Researcher: A tryptophan on a target helix stands out at this site, among leucines, arginines and a histidine. The target is a hemerythrin-like domain-containing protein from Bacteroidota, possibly just one domain of it, and the starting design is an 82-residue minibinder.

Target: MKRTSQLLPVSREHHFGLLFCWKIRQGIKKSIAVERMLKYLKFFFDGHLKEHFADEERLLFTDRADTLVQAAISHHIALCREIESLLNSAGTVKPEQLGRLADKLDEHIRFEERTLFPHLEQVLPAGQLDVIGEKLHDHNRDVFIDIYPDEFWLNQSASL

Starting design: NIEDIYFEFYGETDSENKLPADAAEDALINVYDLLEDGNPVDDIEKVLDKAVKELEKEGLDTKKFKKLVKKFIKKLRKEAAQ

The two are predicted to dock like this:
């Protein structure tokens, strides 16, 4: 099912999130040291995910009485709290905790793409959706560039 | 599995000097949705071939992207045959 042009910018940003989840899962599969994956999580969270959630809440999730919008915002709060907890718990994080985070972020992204966004496309007036799309396109964020020196998810020799 | 094949391809396109990002990236997102819905590899290949044509119409160099597309489609066909 093709995403409408108004929401394509957010779907592009979601793909960085899905790629993040896959990279973490690869790191767990390859028994990469947790500290290396936590550094990437911080890079991704600080450089992309926080701003992505904030933009959605400001520009797209404006009807706070909508129960699906409420669910999405609740997911954002829980994910941010979990990420901050993991980053602040250096030395005690287990790979399984990173795996559960990846699963929750993946589920959240799929909830937005398959449930929330189709719902918003139906319930928002077409003119309002167009205005939101223009704001999302004109909100030309510094493009997140997912170039990270320690490419632990690849099969090549360790980045050292 | 299909997810590994897709994200290896997606990551390679991201790291290979970022082809004109919007058109190629939009095609990759559509490909992901088609794969998740269980569409045949021939449909996937058609979407990517169309994206290559659009990039060529814009005068962009598609040589690297076309190589990655061929590699990806080969992997998908091999996975589908199992």
């Amino acid at each position: 099912m093709k995403r409408t042009s108004q929401l394509l910018p957010v779907s592009r940003e979601h793909h960085f999130g899905l790629l993040f989840c896959w990279k973490i899962r690869q790191g767990i599969k390859k028994s990469i040291a947790v500290e290396r994956m936590l550094k990437y999580l911080k890079f991704f969270f600080d450089g992309h995910l926080k701003e992505h959630f904030a933009d959605e809440e400001r520009l797209l999730f404006t009807d706070r009485a909508d129960t699906l919008v409420q669910a999405a915002i609740s997911h954002h709060i829980a994910l941010c709290r979990e990420i901050e907890s993991l980053l602040n718990s250096a030395g005690t994080v287990k790979p399984e905790q990173l795996g559960r985070l990846a699963d929750k972020l993946d589920e959240h992204i799929r909830f937005e793409e398959r449930t929330l966004f189709p719902h918003l496309e139906q319930v928002l007036p077409a003119g309002q959706l167009d205005v939101i799309g223009e704001k999302l396109h004109d909100h030309n964020r510094d493009v997140f560039i997912d170039i990270y020196p320690d490419e632990f998810w690849l099969n090549q020799s360790a980045s050292l | 599995n299909i997810e590994d094949i897709y994200f290896e391809f997606y990551g390679e396109t991201d790291s290979e000097n970022k082809l004109p990002a919007d058109a190629a990236e939009d095609a990759l997102i559509n490909v992901y949705d088609l794969l998740e819905d269980g569409n045949p590899v021939d449909d996937i290949e058609k979407v990517l071939d169309k994206a290559v044509k659009e990039l060529e119409k814009e005068g962009l160099d598609t040589k690297k992207f076309k190589k990655l597309v061929k590699k990806f489609i080969k992997k998908l066909r091999k996975e589908a045959a199992q």

Modeller: All structures and binding outcomes here are computed, not measured. Each trial changes the binder and is compared with the reference, the best design so far.

Researcher: Would Glu25Phe, in the binder's second helix, make a stronger or a weaker candidate?

Modeller: Neither; it is predicted to be equivalent. Glutamate and phenylalanine both lie against the target's Arg12, so the ring seems to offer no advantage. Glu25 stays.

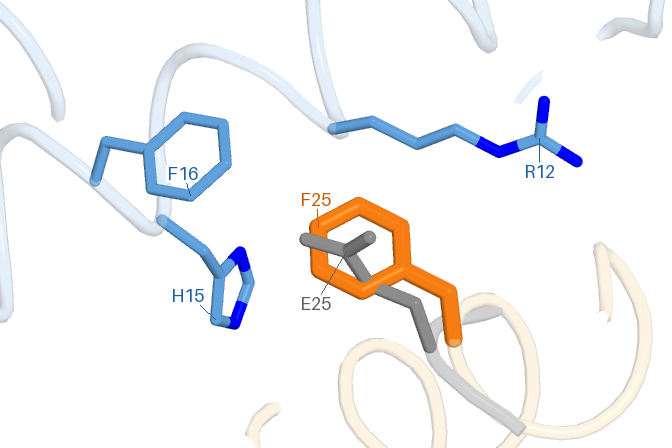
Glu25Phe beside the target's Arg12, His15 and Phe16, with the old side chain gray, the new one orange and target residues blue. The close-ups each come from a single predicted structure, whose polar contacts are dashed; the description keeps to bonds found in a majority of the models.

Researcher: Does Asp4Leu, in the first helix, enhance binding?

Modeller: No, predicted binding falls sharply. Asp4 hydrogen-bonds to the target's Trp22 and forms a salt bridge with its Lys29. Leucine can do neither, which may explain why the variant has no reliable placement. Asp4 stays.

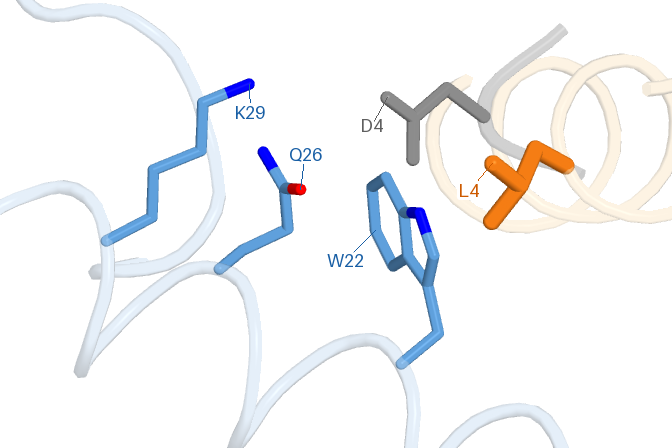
Asp4Leu with the target's Trp22, Gln26 and Lys29.

Researcher: Does Gly11Ala, further along that helix, give a better or a worse binder?

Modeller: A better one, as modelled, and it becomes the reference. Glycine has no lasting contact, whereas alanine's methyl meets the target's Trp22. It plausibly fills a small gap while steadying the helix. The binder's Glu3 also loses an unfavorable approach to the target's Asp106, though its Tyr32 slips off the target's Leu18.

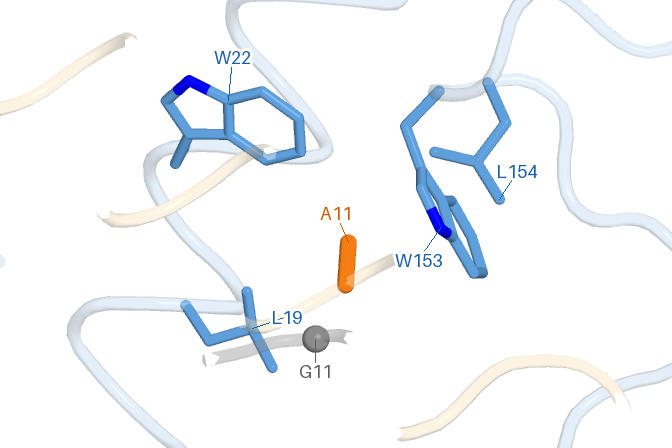
Gly11Ala with the target's Leu19, Trp22, Trp153 and Leu154.

Researcher: Claim: Ala11Phe with Glu25Asp beats the reference. Agree or disagree?

Modeller: Disagree; the pair is predicted to bind worse and is dropped. Phe11 trades the target's Trp22 for its Lys23, Trp153 and Leu154, while Asp25 rests against its Arg12, which Glu25 only grazes in this reference. Other contacts appear, but the binder's Glu3 loses a salt bridge to the target's Arg110, and its Ser15 a hydrogen bond to the target's Glu151. The ring may be too bulky, though neither change is tested alone.

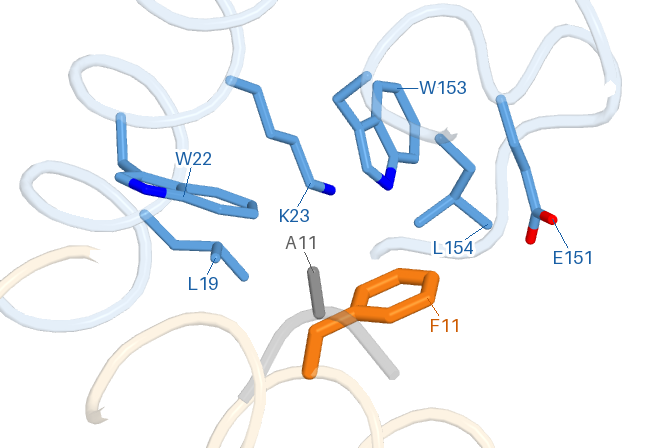
Ala11Phe with the target's Leu19, Trp22, Lys23, Glu151, Trp153 and Leu154.

Researcher: Would Thr62Val, in a binder loop, be stronger or weaker?

Modeller: Far weaker, the prediction suggests, with no dependable bound arrangement. Thr62 makes no consistent target contact, so the interface doesn't explain this. Its hydroxyl might support the binder's own fold, and it is retained.

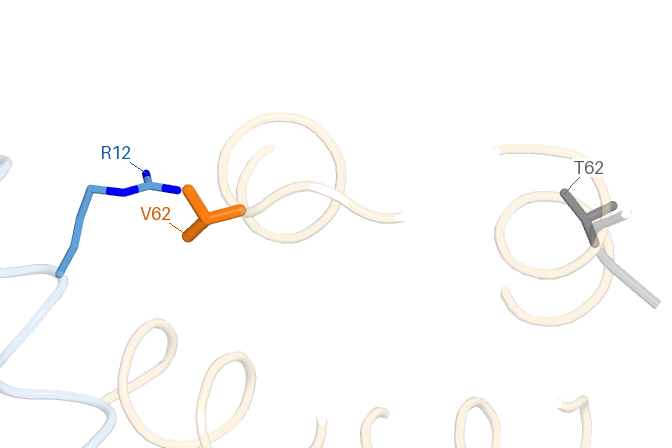
Thr62Val, with the variant laid onto the earlier design's pose and the target's Arg12 drawn.

Researcher: Do Glu3Met in the first helix and Ile29Phe in the second together enhance binding?

Modeller: No, they greatly reduce predicted binding and are set aside. In the reference, Glu3 pairs with the target's Arg110, and Ile29 sits against its Arg12 and His15. Methionine cannot form that salt bridge, and phenylalanine needs more room. The variant finds no convincing position, but this trial cannot separate the causes.

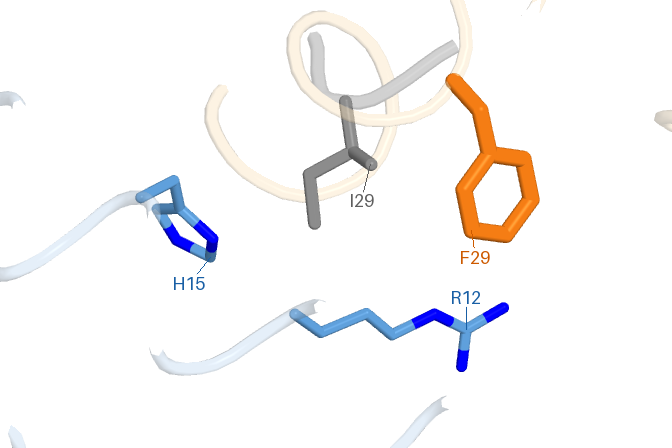
Ile29Phe with the target's Arg12 and His15.

Researcher: Is Ile29Phe on its own better or worse?

Modeller: Better in the prediction, so it joins the reference. Phe29 keeps to the target's Arg12 and His15, whose flat groups probably suit an aromatic face. The gain comes although the binder's Tyr32 loses its hydrogen bond to the target's Arg110. This implicates Glu3Met in the previous setback, at least alongside Phe29.

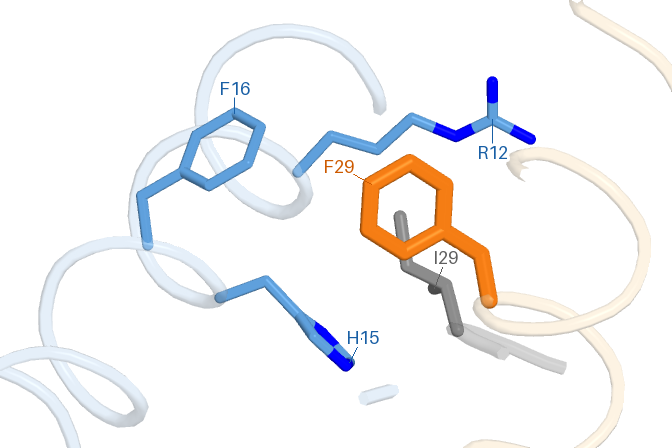
Ile29Phe with the target's Arg12, His15 and Phe16.

Researcher: Claim: Phe7Thr, in the first helix, improves on the reference. Agree or disagree?

Modeller: Disagree; it is expected to bind far worse. Phe7 nestles among the target's Leu18, Leu19 and Trp22. Small, polar threonine presumably leaves that hydrophobic patch uncovered, and no trustworthy complex emerges. Phe7 stays.

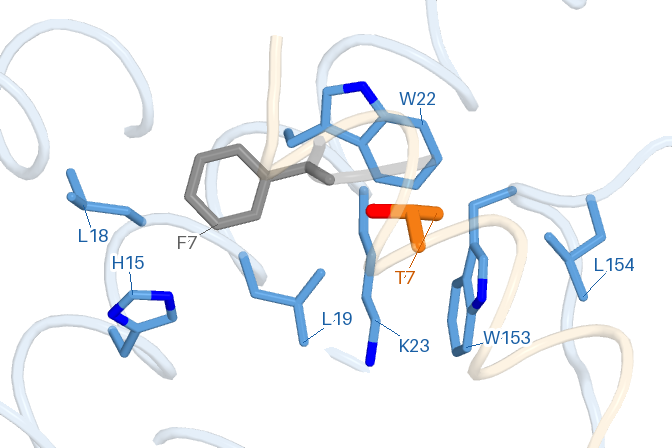
Phe7Thr, laid onto the earlier design's pose, with the target's His15, Leu18, Leu19, Trp22, Lys23, Trp153 and Leu154.

Researcher: Would Lys18Ala, in a loop, plus Phe29Val be stronger or weaker?

Modeller: Weaker, by prediction, so neither is kept. Alanine gives up Lys18's salt bridge to the target's Glu151. Valine still touches the target's Arg12 and His15, but offers less surface than the ring. Either loss could outweigh the links that the binder's Tyr32 and Glu36 gain to the target's Arg110.

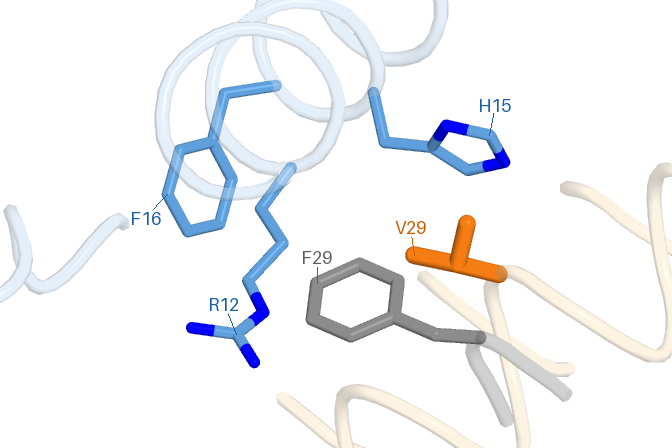
Phe29Val with the target's Arg12, His15 and Phe16.

Researcher: Does Glu8Gln with Tyr10Trp, both in the first helix, enhance binding?

Modeller: Yes, computed binding improves, and both enter the reference. Gln8 lies against the target's Trp22 as glutamate does, without the charge. Trp10 keeps tyrosine's contacts with the target's His15 and Leu19 and extends to its Phe16. The binder's Phe29 now reaches that Phe16 too, and its Tyr32 returns to the target's Leu18, while its Tyr6 lets go of the target's His15. Fuller hydrophobic coverage is a plausible reason, but the credit belongs to the pair.

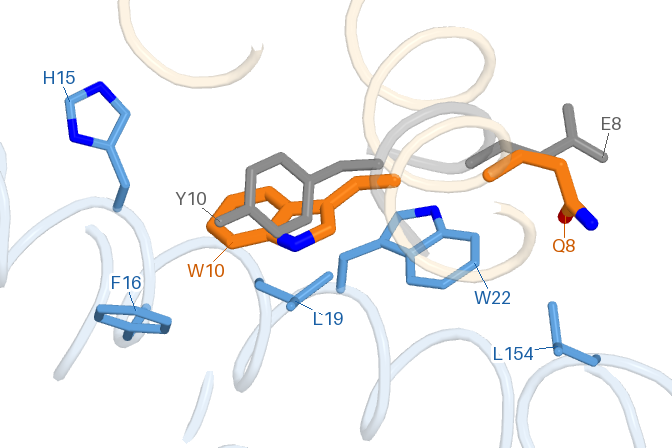
Tyr10Trp and Glu8Gln with the target's His15, Phe16, Leu19, Trp22 and Leu154.

Researcher: Does Asp22Glu, in the binder's second helix, make it better or worse?

Modeller: Neither; predicted binding stays comparable. Both acids lack a persistent target contact, so the extra length apparently reaches nothing useful. The reference stands.

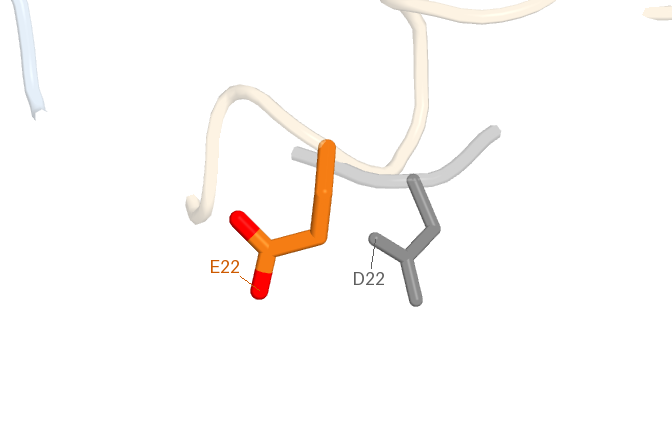
Asp22Glu, with no target residue close enough to be drawn.

Researcher: Claim: Glu25Ile binds better than the reference. Agree or disagree?

Modeller: Disagree; it is modelled as far worse and is discarded. Glu25 only brushes the target's Arg12 and Phe16, whereas Ile25 meets its Leu18, with the binder in a different orientation. Phenylalanine is tolerated here in the starting design, so lost charge alone is an unlikely explanation. Isoleucine's branching near the backbone may fit poorly or favor the other arrangement.

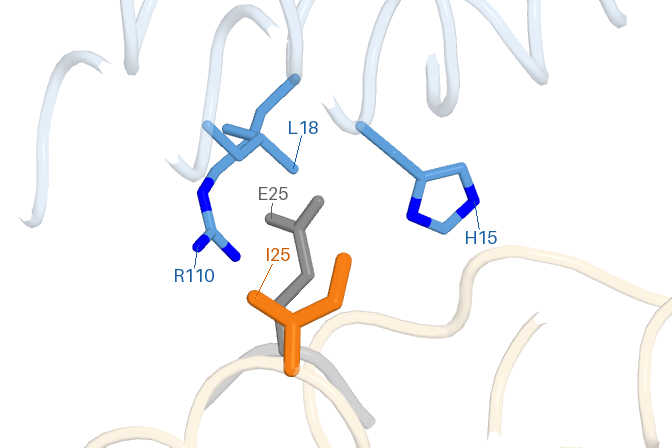
Glu25Ile, with the old binder laid onto the new pose and the target's His15, Leu18 and Arg110 drawn.

Researcher: Would Glu36Asp, late in the second helix, be stronger or weaker?

Modeller: Neither, it seems from the prediction. The shorter acid preserves the salt bridge to the target's Arg114, whose flexibility probably accommodates either length. Glu36 stays.

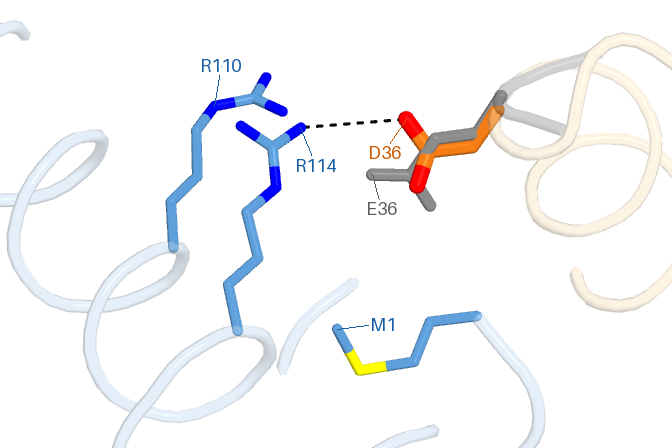
Glu36Asp with the target's Met1, Arg110 and Arg114.

Researcher: Does the neighboring Asp37Glu enhance binding?

Modeller: No, computed binding is essentially unaltered. Either acid only skims the target's Met1, suggesting a peripheral position where length matters little. Asp37 stays.

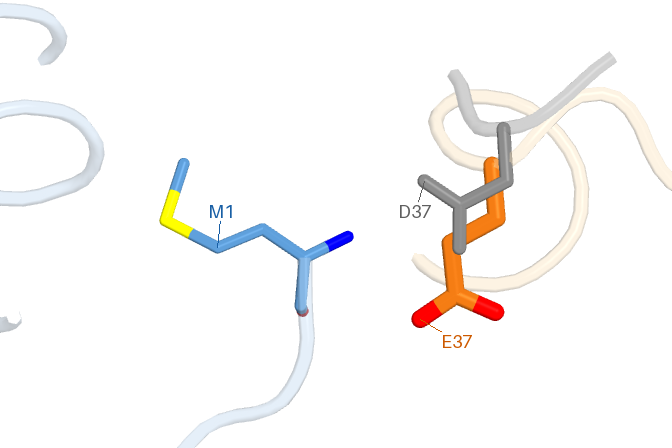
Asp37Glu with the target's Met1.

Researcher: Does Asp4Ile give a better or a worse binder?

Modeller: A worse one, as predicted, and it is not adopted. The hydrogen bond to the target's Trp22 gives way to a glancing touch, and the binder's Tyr32 leaves the target's Leu18. Together with the leucine trial, this suggests position 4 needs a hydrogen-bond acceptor for the tryptophan's ring NH.

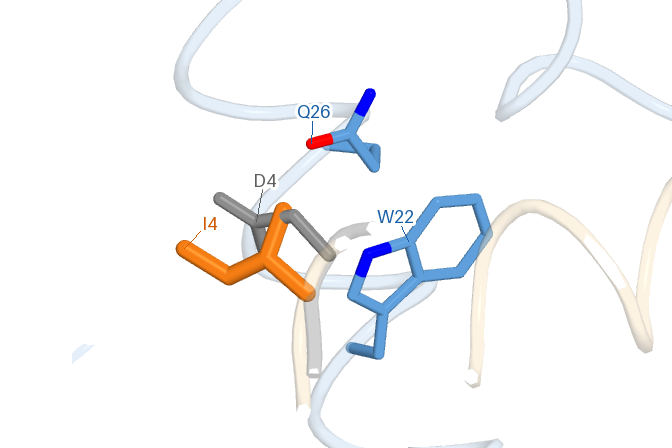
Asp4Ile with the target's Trp22 and Gln26.

Researcher: Claim: Asp26Lys, in the second helix, outdoes the reference. Agree or disagree?

Modeller: Disagree; they are predicted to be about equal. Asp26's salt bridge to the target's Arg12 disappears, and lysine finds no regular partner. However, the binder's Glu25 takes over the bridge, which probably compensates. Asp26 is retained.

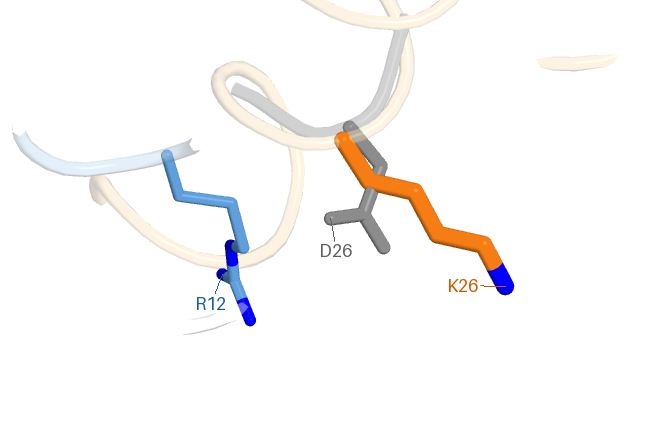
Asp26Lys with the target's Arg12.

Researcher: Would Gln8Tyr with Asp33Ser, in the first and second helices respectively, be stronger or weaker?

Modeller: Weaker in the model, so both are dropped. Tyr8 keeps the target's Trp22, adds its Leu154 and Gln26, and hydrogen-bonds to that glutamine, as the binder's Asp4 now does. But Ser33 gives up aspartate's hydrogen bond to the target's His15 and merely grazes its Met1, while the binder's Phe29 leaves the target's Phe16. Those losses may outweigh the gains, though neither change can be blamed alone.

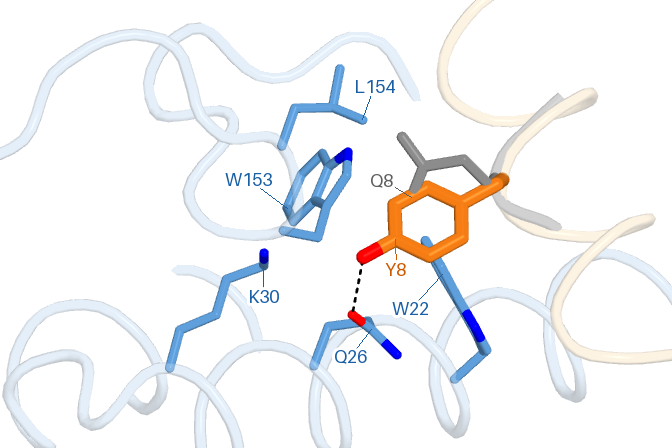
Gln8Tyr with the target's Trp22, Gln26, Lys30, Trp153 and Leu154.

Researcher: Does Phe7Leu enhance binding?

Modeller: No, predicted binding drops steeply, and Phe7 stays. Leucine still touches the target's Leu19 and Trp22 but misses its Leu18. The binder's Tyr32 also loses that leucine, and its Phe29 loses the target's Phe16. Hydrophobicity alone seems insufficient: both replacements at position 7 point to a need for the ring's size and shape.

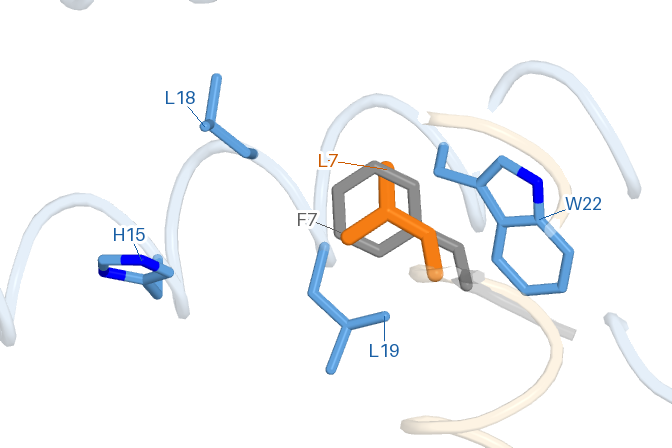
Phe7Leu with the target's His15, Leu18, Leu19 and Trp22.

Researcher: Which design is best overall?

Modeller: The one carrying Glu8Gln, Tyr10Trp, Gly11Ala and Ile29Phe. It is predicted to bind far better than the start, with a confidently modelled interface.

Final design: NIEDIYFQFWAETDSENKLPADAAEDALFNVYDLLEDGNPVDDIEKVLDKAVKELEKEGLDTKKFKKLVKKFIKKLRKEAAQ

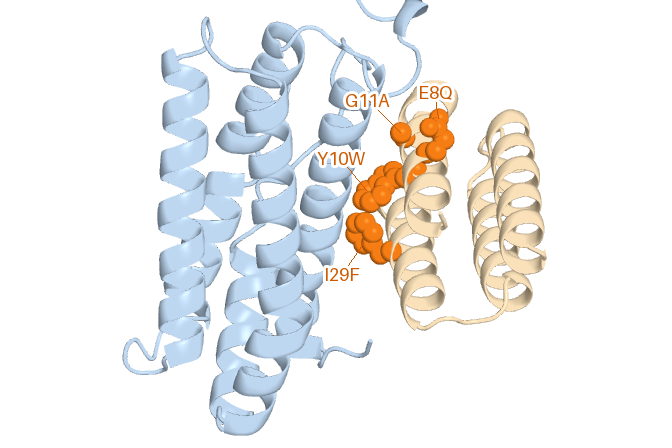
The whole final complex, with the target pale blue, the binder pale orange and side chains that differ from the start as orange spheres.

Researcher: What does this target want from a binder?

Modeller: The predictions favor aromatic coverage of the target helix running from Arg12 to Trp22. The binder's Phe7 covers the target's Leu18, Leu19 and Trp22. Its Trp10, Phe29 and Tyr32 surround the target's His15, with the first two also reaching Phe16. Beside the target's Trp22, they favor a small alanine at binder position 11, and glutamine at 8, whose support comes only from its pairing with Trp10.

Polar partners frame this patch. The binder's Asp4 hydrogen-bonds to the target's Trp22, Asp33 to its His15 and Ser15 to its Glu151. Acids at binder positions 3, 26 and 36 meet the target's Arg110, Arg12 and Arg114, respectively. Either acid length serves at 36, and Glu25 can apparently stand in for Asp26.

The predictions argue against shrinking the binder's Phe7, making its position 4 aliphatic, or placing isoleucine at 25 or valine at 62. With less certainty, because they come from paired changes, they also discourage removing Glu3's charge, shrinking Phe29 or Asp33, and adding bulk at 11.